Mutations in a minibinder against a CheY-like response regulator

A phenylalanine on one helix of the target sat in the middle of the site, with a tryptophan and two valines nearby and more polar residues around the edges. The target was a response regulator with a CheY-like receiver domain and a winged-helix DNA-binding domain, though the sequence used may cover only one domain. Every structure and binding outcome here came from computation, and none from experiment.

Target sequence: MEAFEILLVEDNPGYVRLMTEALKEDNVPSNLSVVMDGIEALSFLRRENRYAYASLPDLILLDLNMPKKNGYEVLAEIKNDPDLRHIPVVVMTTSNTEEDILTCYDLNANCYIVKPIDLDRFMGTVRSVVNFWFGVVKLMKSK

Starting binder sequence: HRLVPEGDYLQKDLLAMLRNDDALLVRRADFDDDGIPQQIIFVDDYGNRYSAYRISEKTFRVELLPQ

The central phenylalanine was the target's Phe132. In the starting model, the 67-residue binder met it with Leu15 from the first helix, Val26, Ala29 and Phe31 from the second strand, Pro37 from a loop and Ile40 from the third strand. The second strand also formed hydrogen bonds with the target's Asn110 and Tyr105. At the edges, binder Asp22 and Asp33 made salt bridges with the target's Lys138 and Arg121, respectively. Each variant was made from the best design so far and compared with it.

Consider p.Pro5Glu/p.Arg27Gln. Relative to the starting design, the predicted affinity was raised. Binder position 5, in a loop, had no lasting contact with the target as either residue. At position 27, on the second strand, glutamine kept the backbone hydrogen bond that arginine had made to the target's Asn110. The pair made the binder more negative, but the contacts did not explain the gain, and neither mutation could be credited alone. Both were carried forward.

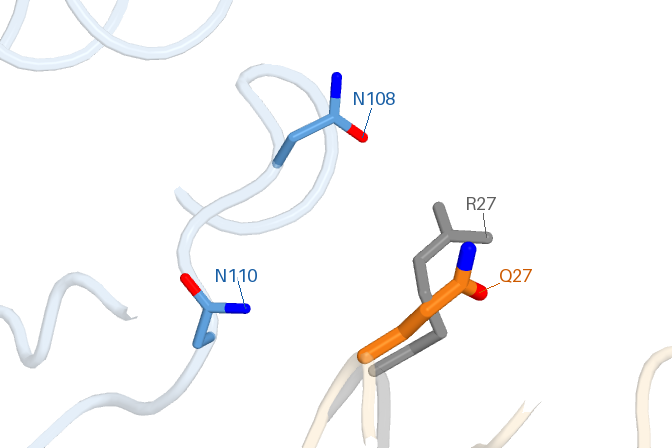
The binder's p.Arg27Gln beside target Asn108 and Asn110, with the old side chain in gray, the new one in orange and target residues in blue. Dashes in these pictures mark polar contacts in a single prediction; the text counts only contacts that most of the models share.

Under p.Leu15Val, the modelled affinity moved upward. Leucine on the binder's first helix had rested against the target's Phe132, whereas the shorter valine only grazed Gly135 and Val136. Elsewhere, binder Asp34 gained a salt bridge with target Arg121. The smaller side chain may have let the binder settle in a way that favored this distant charge pair. Val15 was kept.

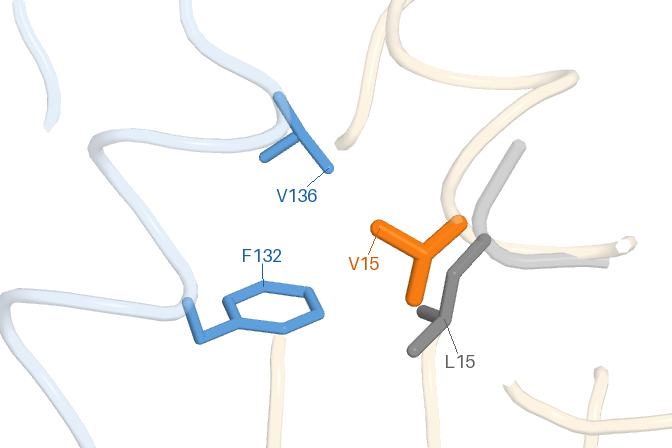
The binder's p.Leu15Val with target Phe132 and Val136.

The short version for p.Arg28Tyr/p.Ala29Tyr: much worse predicted binding. On the binder's second strand, Arg28 had lain against the target's Tyr105, while Ala29 made a backbone-to-backbone hydrogen bond with Asn110 and nestled against Phe132 and Trp133. The variant could not be placed on the target with confidence, so its contacts were unknown. A tyrosine ring plausibly did not fit where a methyl group had met the target's aromatic residues, though the change at position 28 could also have been responsible. The pair was dropped.

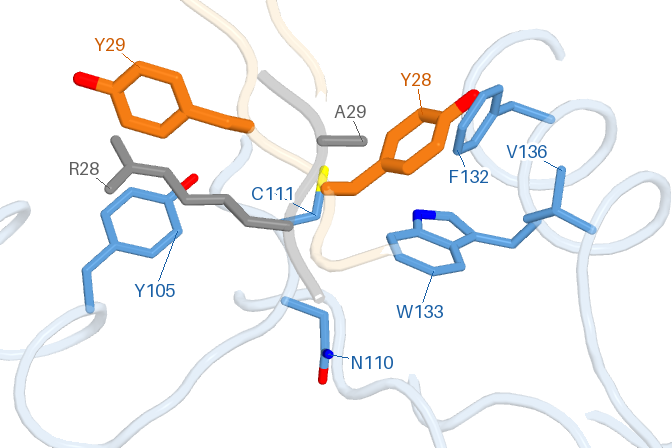
The binder's p.Arg28Tyr/p.Ala29Tyr, overlaid on the earlier design's pose, with target Tyr105, Asn110, Phe132 and Trp133 among the residues drawn.

The way I saw it, p.Asp34Pro was a loss for predicted binding. The binder's loop aspartate had formed the salt bridge with target Arg121, and proline merely brushed Gly124, Thr125 and Ser128. Binder Val26 also lost its packing against the target's Phe132. Proline has no charge to offer an arginine and restricts the backbone, and either property could have contributed. Asp34 stayed.

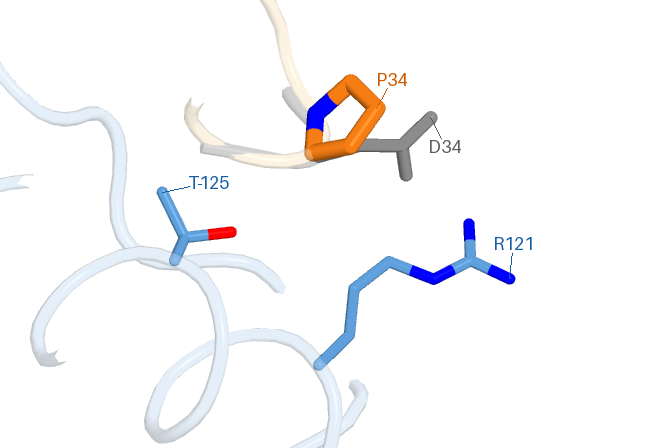
The binder's p.Asp34Pro with target Arg121 and Thr125.

Consider p.Gln27Tyr, which lowered the computed affinity relative to the best design so far. Tyrosine retained the binder strand's backbone hydrogen bond to target Asn110 and added a hydrogen bond to Asn108. The contacts therefore gave no reason for the decline, and an added hydrogen bond proved to be no guarantee of a better prediction. Gln27 was retained.

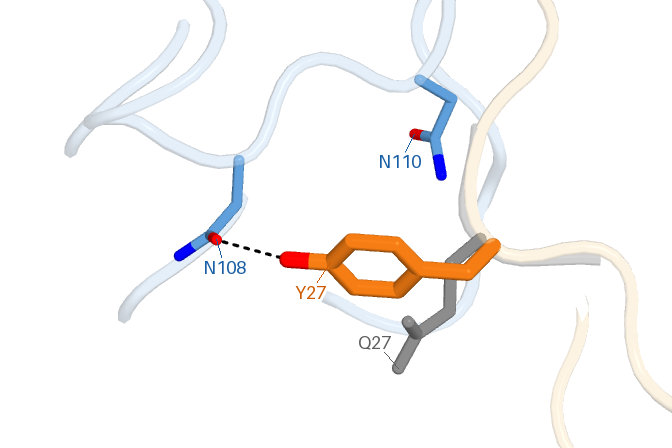
The binder's p.Gln27Tyr with target Asn108 and Asn110.

Under p.Asp22Ala, the predicted affinity hardly moved. This binder loop residue had made a salt bridge with target Lys138 at the start, but in the best design so far it only skimmed the lysine, as did alanine. The charge apparently had little left to contribute. The mutation was not adopted.

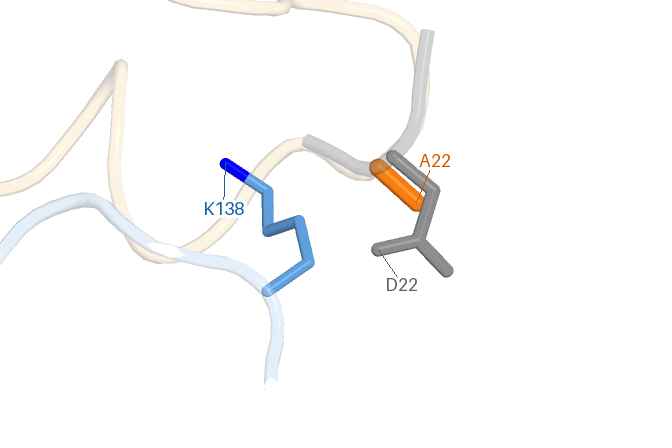
The binder's p.Asp22Ala with target Lys138.

The short version for p.Pro37Leu: binding was predicted to improve. The binder's loop proline no longer had a consistent contact with the target, and leucine restored packing against Phe132. Binder Phe31 also gained contact with target Ser128, while binder Asp33 lost a backbone hydrogen bond to Thr125. A longer hydrophobic side chain probably covered the aromatic ring well enough to outweigh the lost bond. This variant became the best design so far.

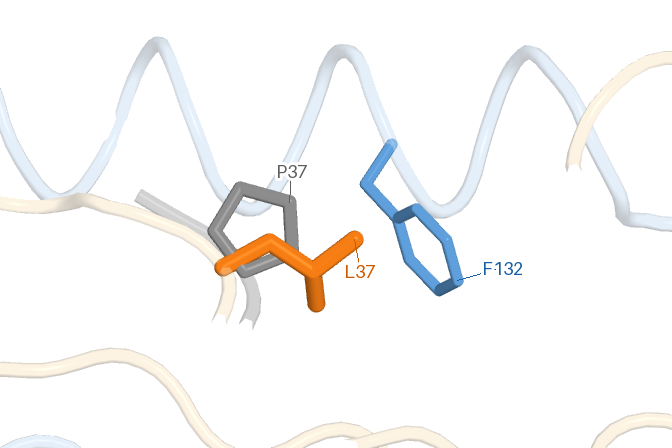
The binder's p.Pro37Leu with target Phe132.

As I read it, p.Leu18Ala was a setback for modelled binding. Leu18, on the binder's first helix, had made a backbone hydrogen bond to target Lys138, and alanine held no stable contact. Binder Arg19 lost its hydrogen bond to the backbone of target Gly135, and binder Leu37 came away from Phe132. New backbone hydrogen bonds from binder Asp33 and Gly35 to target Thr125 did not compensate. Since alanine has the same backbone groups as leucine, the larger side chain probably helped by holding the helix in position. Leu18 stayed.

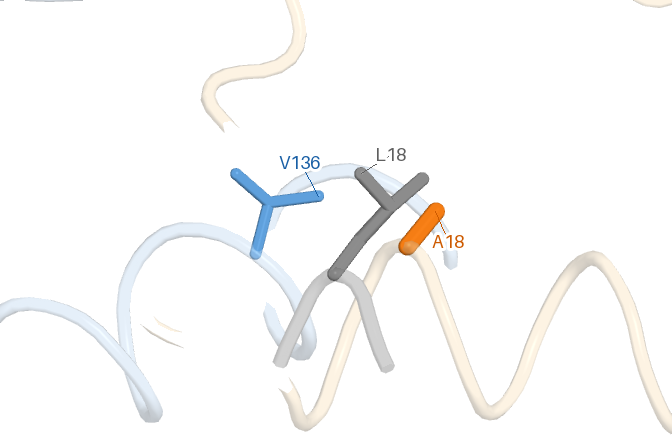
The binder's p.Leu18Ala with target Val136.

Consider p.Arg28Thr/p.Gly35Tyr. Against the best design so far, the predicted affinity was sharply lowered. Threonine on the binder's strand preserved the packing on target Tyr105 and added Asn110. In the binder's loop, Gly35 had only lightly touched target Thr125 and Ser128. Tyrosine there lay against Arg121, Gly124 and Thr125, hydrogen-bonded to the backbone of Asp120 and Arg121, and used its own backbone to bond with Ser128. These richer contacts did not account for the result. The loop may have needed glycine's flexibility, or arginine may have suited position 28 better, but the two could not be separated. Neither mutation was kept.

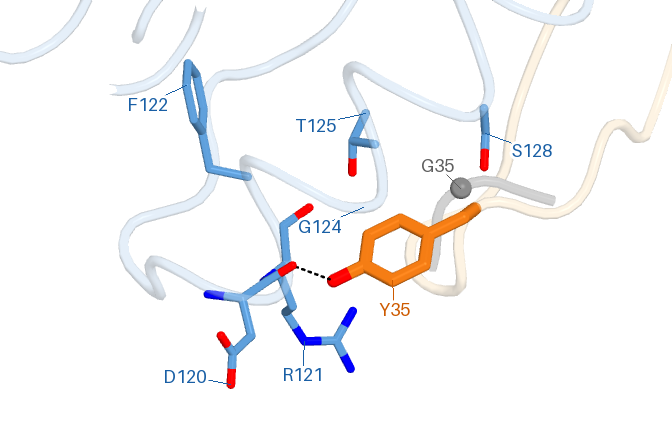
The binder's p.Gly35Tyr with target Asp120, Arg121, Gly124, Thr125 and Ser128 among the residues drawn.

Under p.Arg19Met/p.Asp30Ala, the expected affinity moved downward. Methionine on the binder's helix still packed against target Gly135, but lacked arginine's hydrogen bond to that residue's backbone and the backbone hydrogen bond to Lys138. Binder Leu18 lost its bond to Lys138 as well. On the binder's strand, alanine gave up the hydrogen bond from Asp30 to target Tyr105. Both mutations removed polar groups that had partners, so either could have caused the decline, and both were discarded.

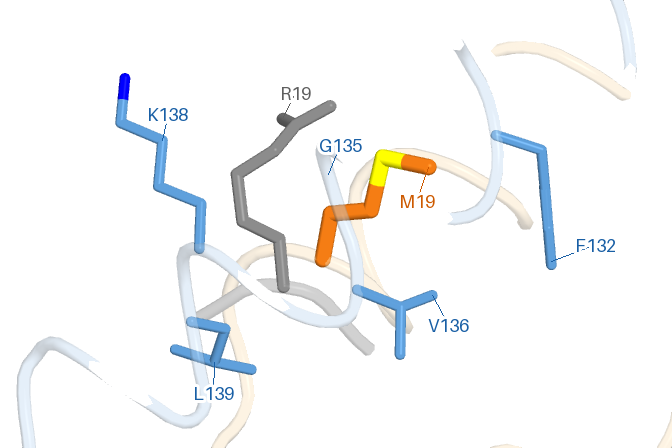
The binder's p.Arg19Met with target Phe132, Gly135, Val136, Lys138 and Leu139.

The short version for p.Phe31Leu: the predicted binding was far weaker. Phe31 had reached from the binder's second strand to the target's Cys111, Ser128, Val129 and Phe132. Leucine kept only Val129, and new packing between binder Arg19 and target Val136 did not make up the difference. Hydrophobicity alone seemed insufficient here, probably because a broad, flat ring was needed to span the pocket between the target's strand and helix. Phe31 was retained.

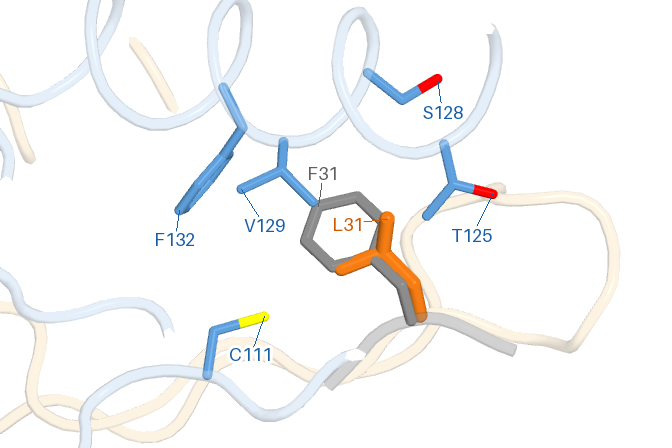
The binder's p.Phe31Leu with target Cys111, Thr125, Ser128, Val129 and Phe132.

To my eye, p.Arg2Pro was a non-event for predicted binding. The position lay in a loop at the binder's amino terminus, where neither residue was in regular contact with the target. Even a large chemical change seemed to matter little there, and it was not carried forward.

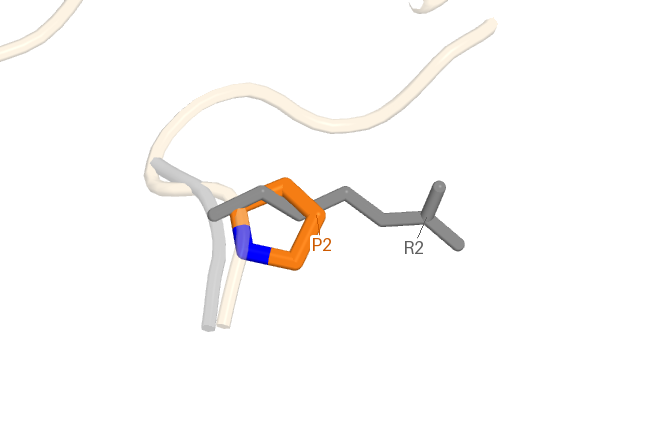
The binder's p.Arg2Pro, with no target residue near enough to be drawn.

Consider p.Asp21Glu, which neither raised nor lowered the computed affinity appreciably. This binder loop residue hydrogen-bonded to target Lys138 through its backbone, and glutamate did the same. A side chain with the same charge and one more carbon had little reason to disturb that bond. Asp21 remained.

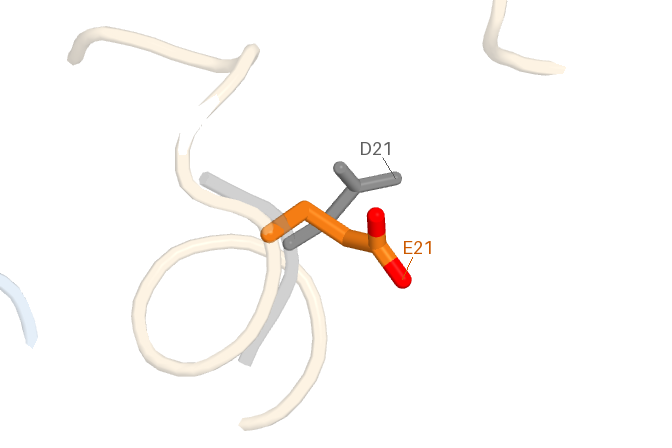
The binder's p.Asp21Glu, with no target residue close enough to appear.

Under p.Asp22Glu/p.Asp33Glu, the modelled affinity stayed about level. Glutamate at binder position 22 grazed target Lys138 just as aspartate had. At position 33, in another binder loop, a backbone hydrogen bond to target Arg121 gave way to glancing contact with Arg121 and Thr125. That bond was apparently dispensable, at least with both negative charges preserved. The pair was not adopted.

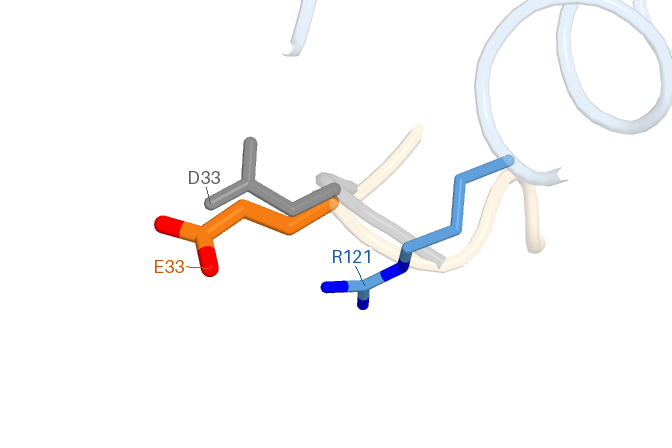
The binder's p.Asp33Glu with target Arg121.

The short version for p.Val26Leu: binding was predicted to be much worse. On the binder's second strand, leucine packed against the same target residues as valine, namely Phe132, Trp133 and Val136. The only change in contacts was that binder Phe31 lost target Ser128, which seemed too little to explain so large a fall. Valine is compact and well suited to strands, and the longer leucine may have pushed the strand slightly out of its seat. Val26 stayed.

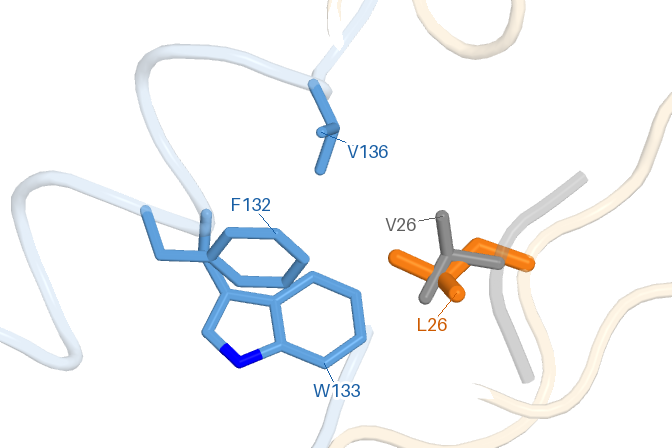
The binder's p.Val26Leu with target Phe132, Trp133 and Val136.

The way I saw it, p.Phe31Tyr was a heavy loss for predicted binding. The binder's tyrosine still touched target Cys111 and Val129 and picked up Ile113, but it lost Ser128 and Phe132, as leucine had. Its hydroxyl made no hydrogen bond to the target and may have displaced the ring in a largely nonpolar pocket. Together, the two substitutions suggested a need for both the shape of phenylalanine and its nonpolar tip. Phe31 was again retained.

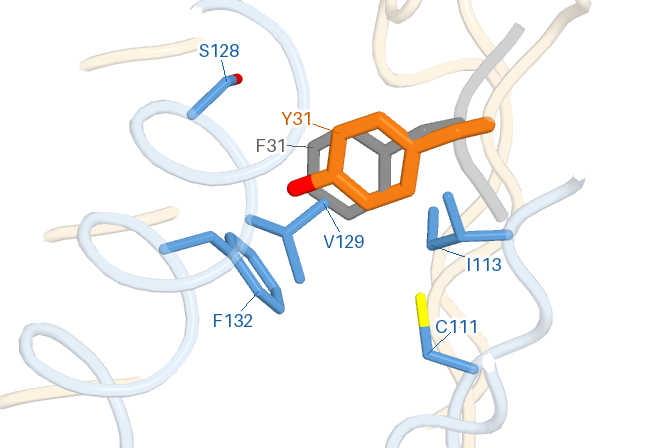
The binder's p.Phe31Tyr with target Cys111, Ile113, Ser128, Val129 and Phe132.

Consider p.Asp21Tyr, which left the predicted affinity about where it was. The binder loop's backbone hydrogen bond to target Lys138 faded to a light touch, and binder Arg19 lost its hydrogen bond to the backbone of target Gly135. This suggested that neither bond was essential, and that the earlier declines in variants lacking the Arg19 bond probably had other contributors. The mutation was not kept.

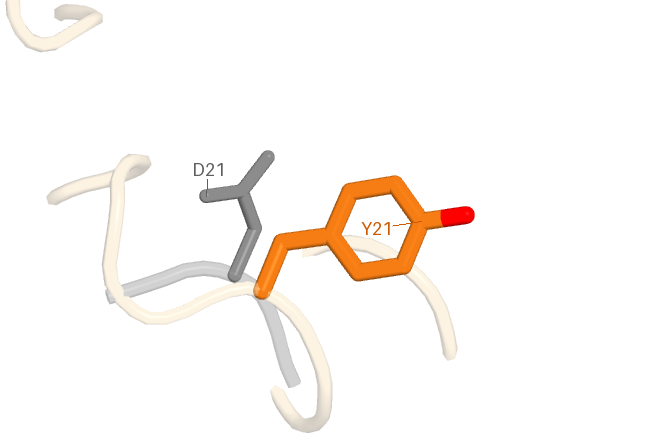
The binder's p.Asp21Tyr, with no target residue within drawing range.

Under p.Asp22Asn, the computed affinity was essentially unmoved. The neutral amide made the same faint contact with target Lys138 as the binder's aspartate had. This agreed with the alanine and glutamate results, which pointed to a loop position where neither charge nor length mattered much. Asp22 remained.

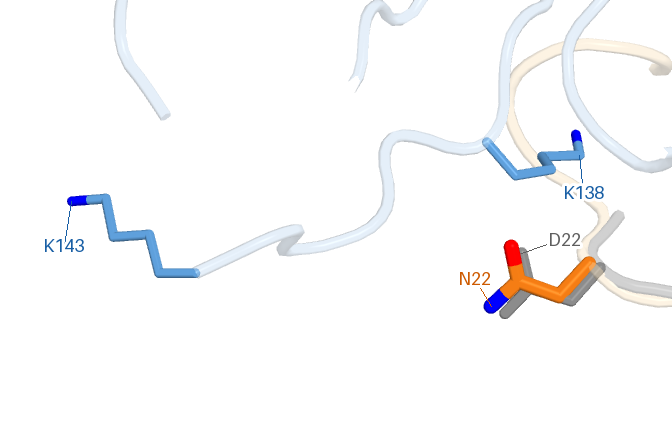
The binder's p.Asp22Asn with target Lys138 and Lys143.

The best design overall carried p.Pro5Glu/p.Leu15Val/p.Arg27Gln/p.Pro37Leu. It was predicted to bind far better than the starting design, and its interface was modelled with confidence.

Final binder sequence: HRLVEEGDYLQKDLVAMLRNDDALLVQRADFDDDGILQQIIFVDDYGNRYSAYRISEKTFRVELLPQ

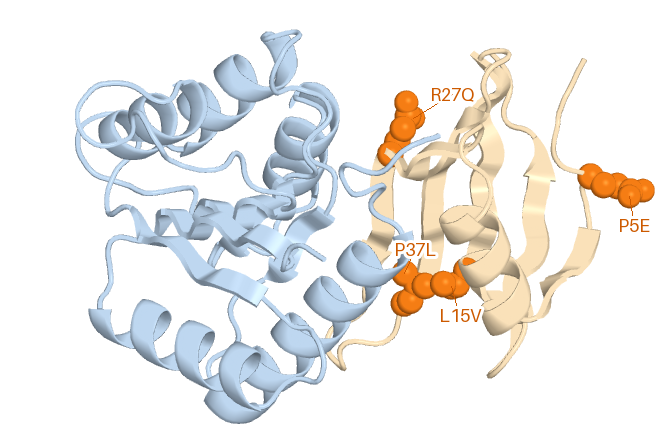
The whole final complex, with the target in pale blue, the binder in pale orange and the side chains that differ from the start as orange spheres.

For this target, the predictions favored a closely fitted hydrophobic cluster around its Phe132. In the binder, that meant phenylalanine at position 31 for the pocket formed by target Cys111, Ser128, Val129 and Phe132, a compact valine at 26, and leucine at 37. Binder Ala29 and Ile40 completed the cluster, although neither was varied alone. On the binder's first helix, the predictions preferred valine to leucine at 15 and leucine to alanine at 18.

Around that cluster, they favored an acidic side chain at binder position 34 facing target Arg121, and glutamine over tyrosine at 27, on the strand whose backbone bonded to target Asn110. Binder Arg19, Arg28, Asp30 and Gly35 were safest left alone, with the caveat that each was changed only as part of a pair. Binder positions 2, 21 and 22 tolerated the substitutions tried but gained nothing from them. The changes to avoid, on these predictions, were a smaller or hydroxyl-bearing side chain at 31, a longer one at 26, proline at 34 and, less certainly, bulky rings at 29 or 35, since extra contacts alone did not reliably improve modelled binding.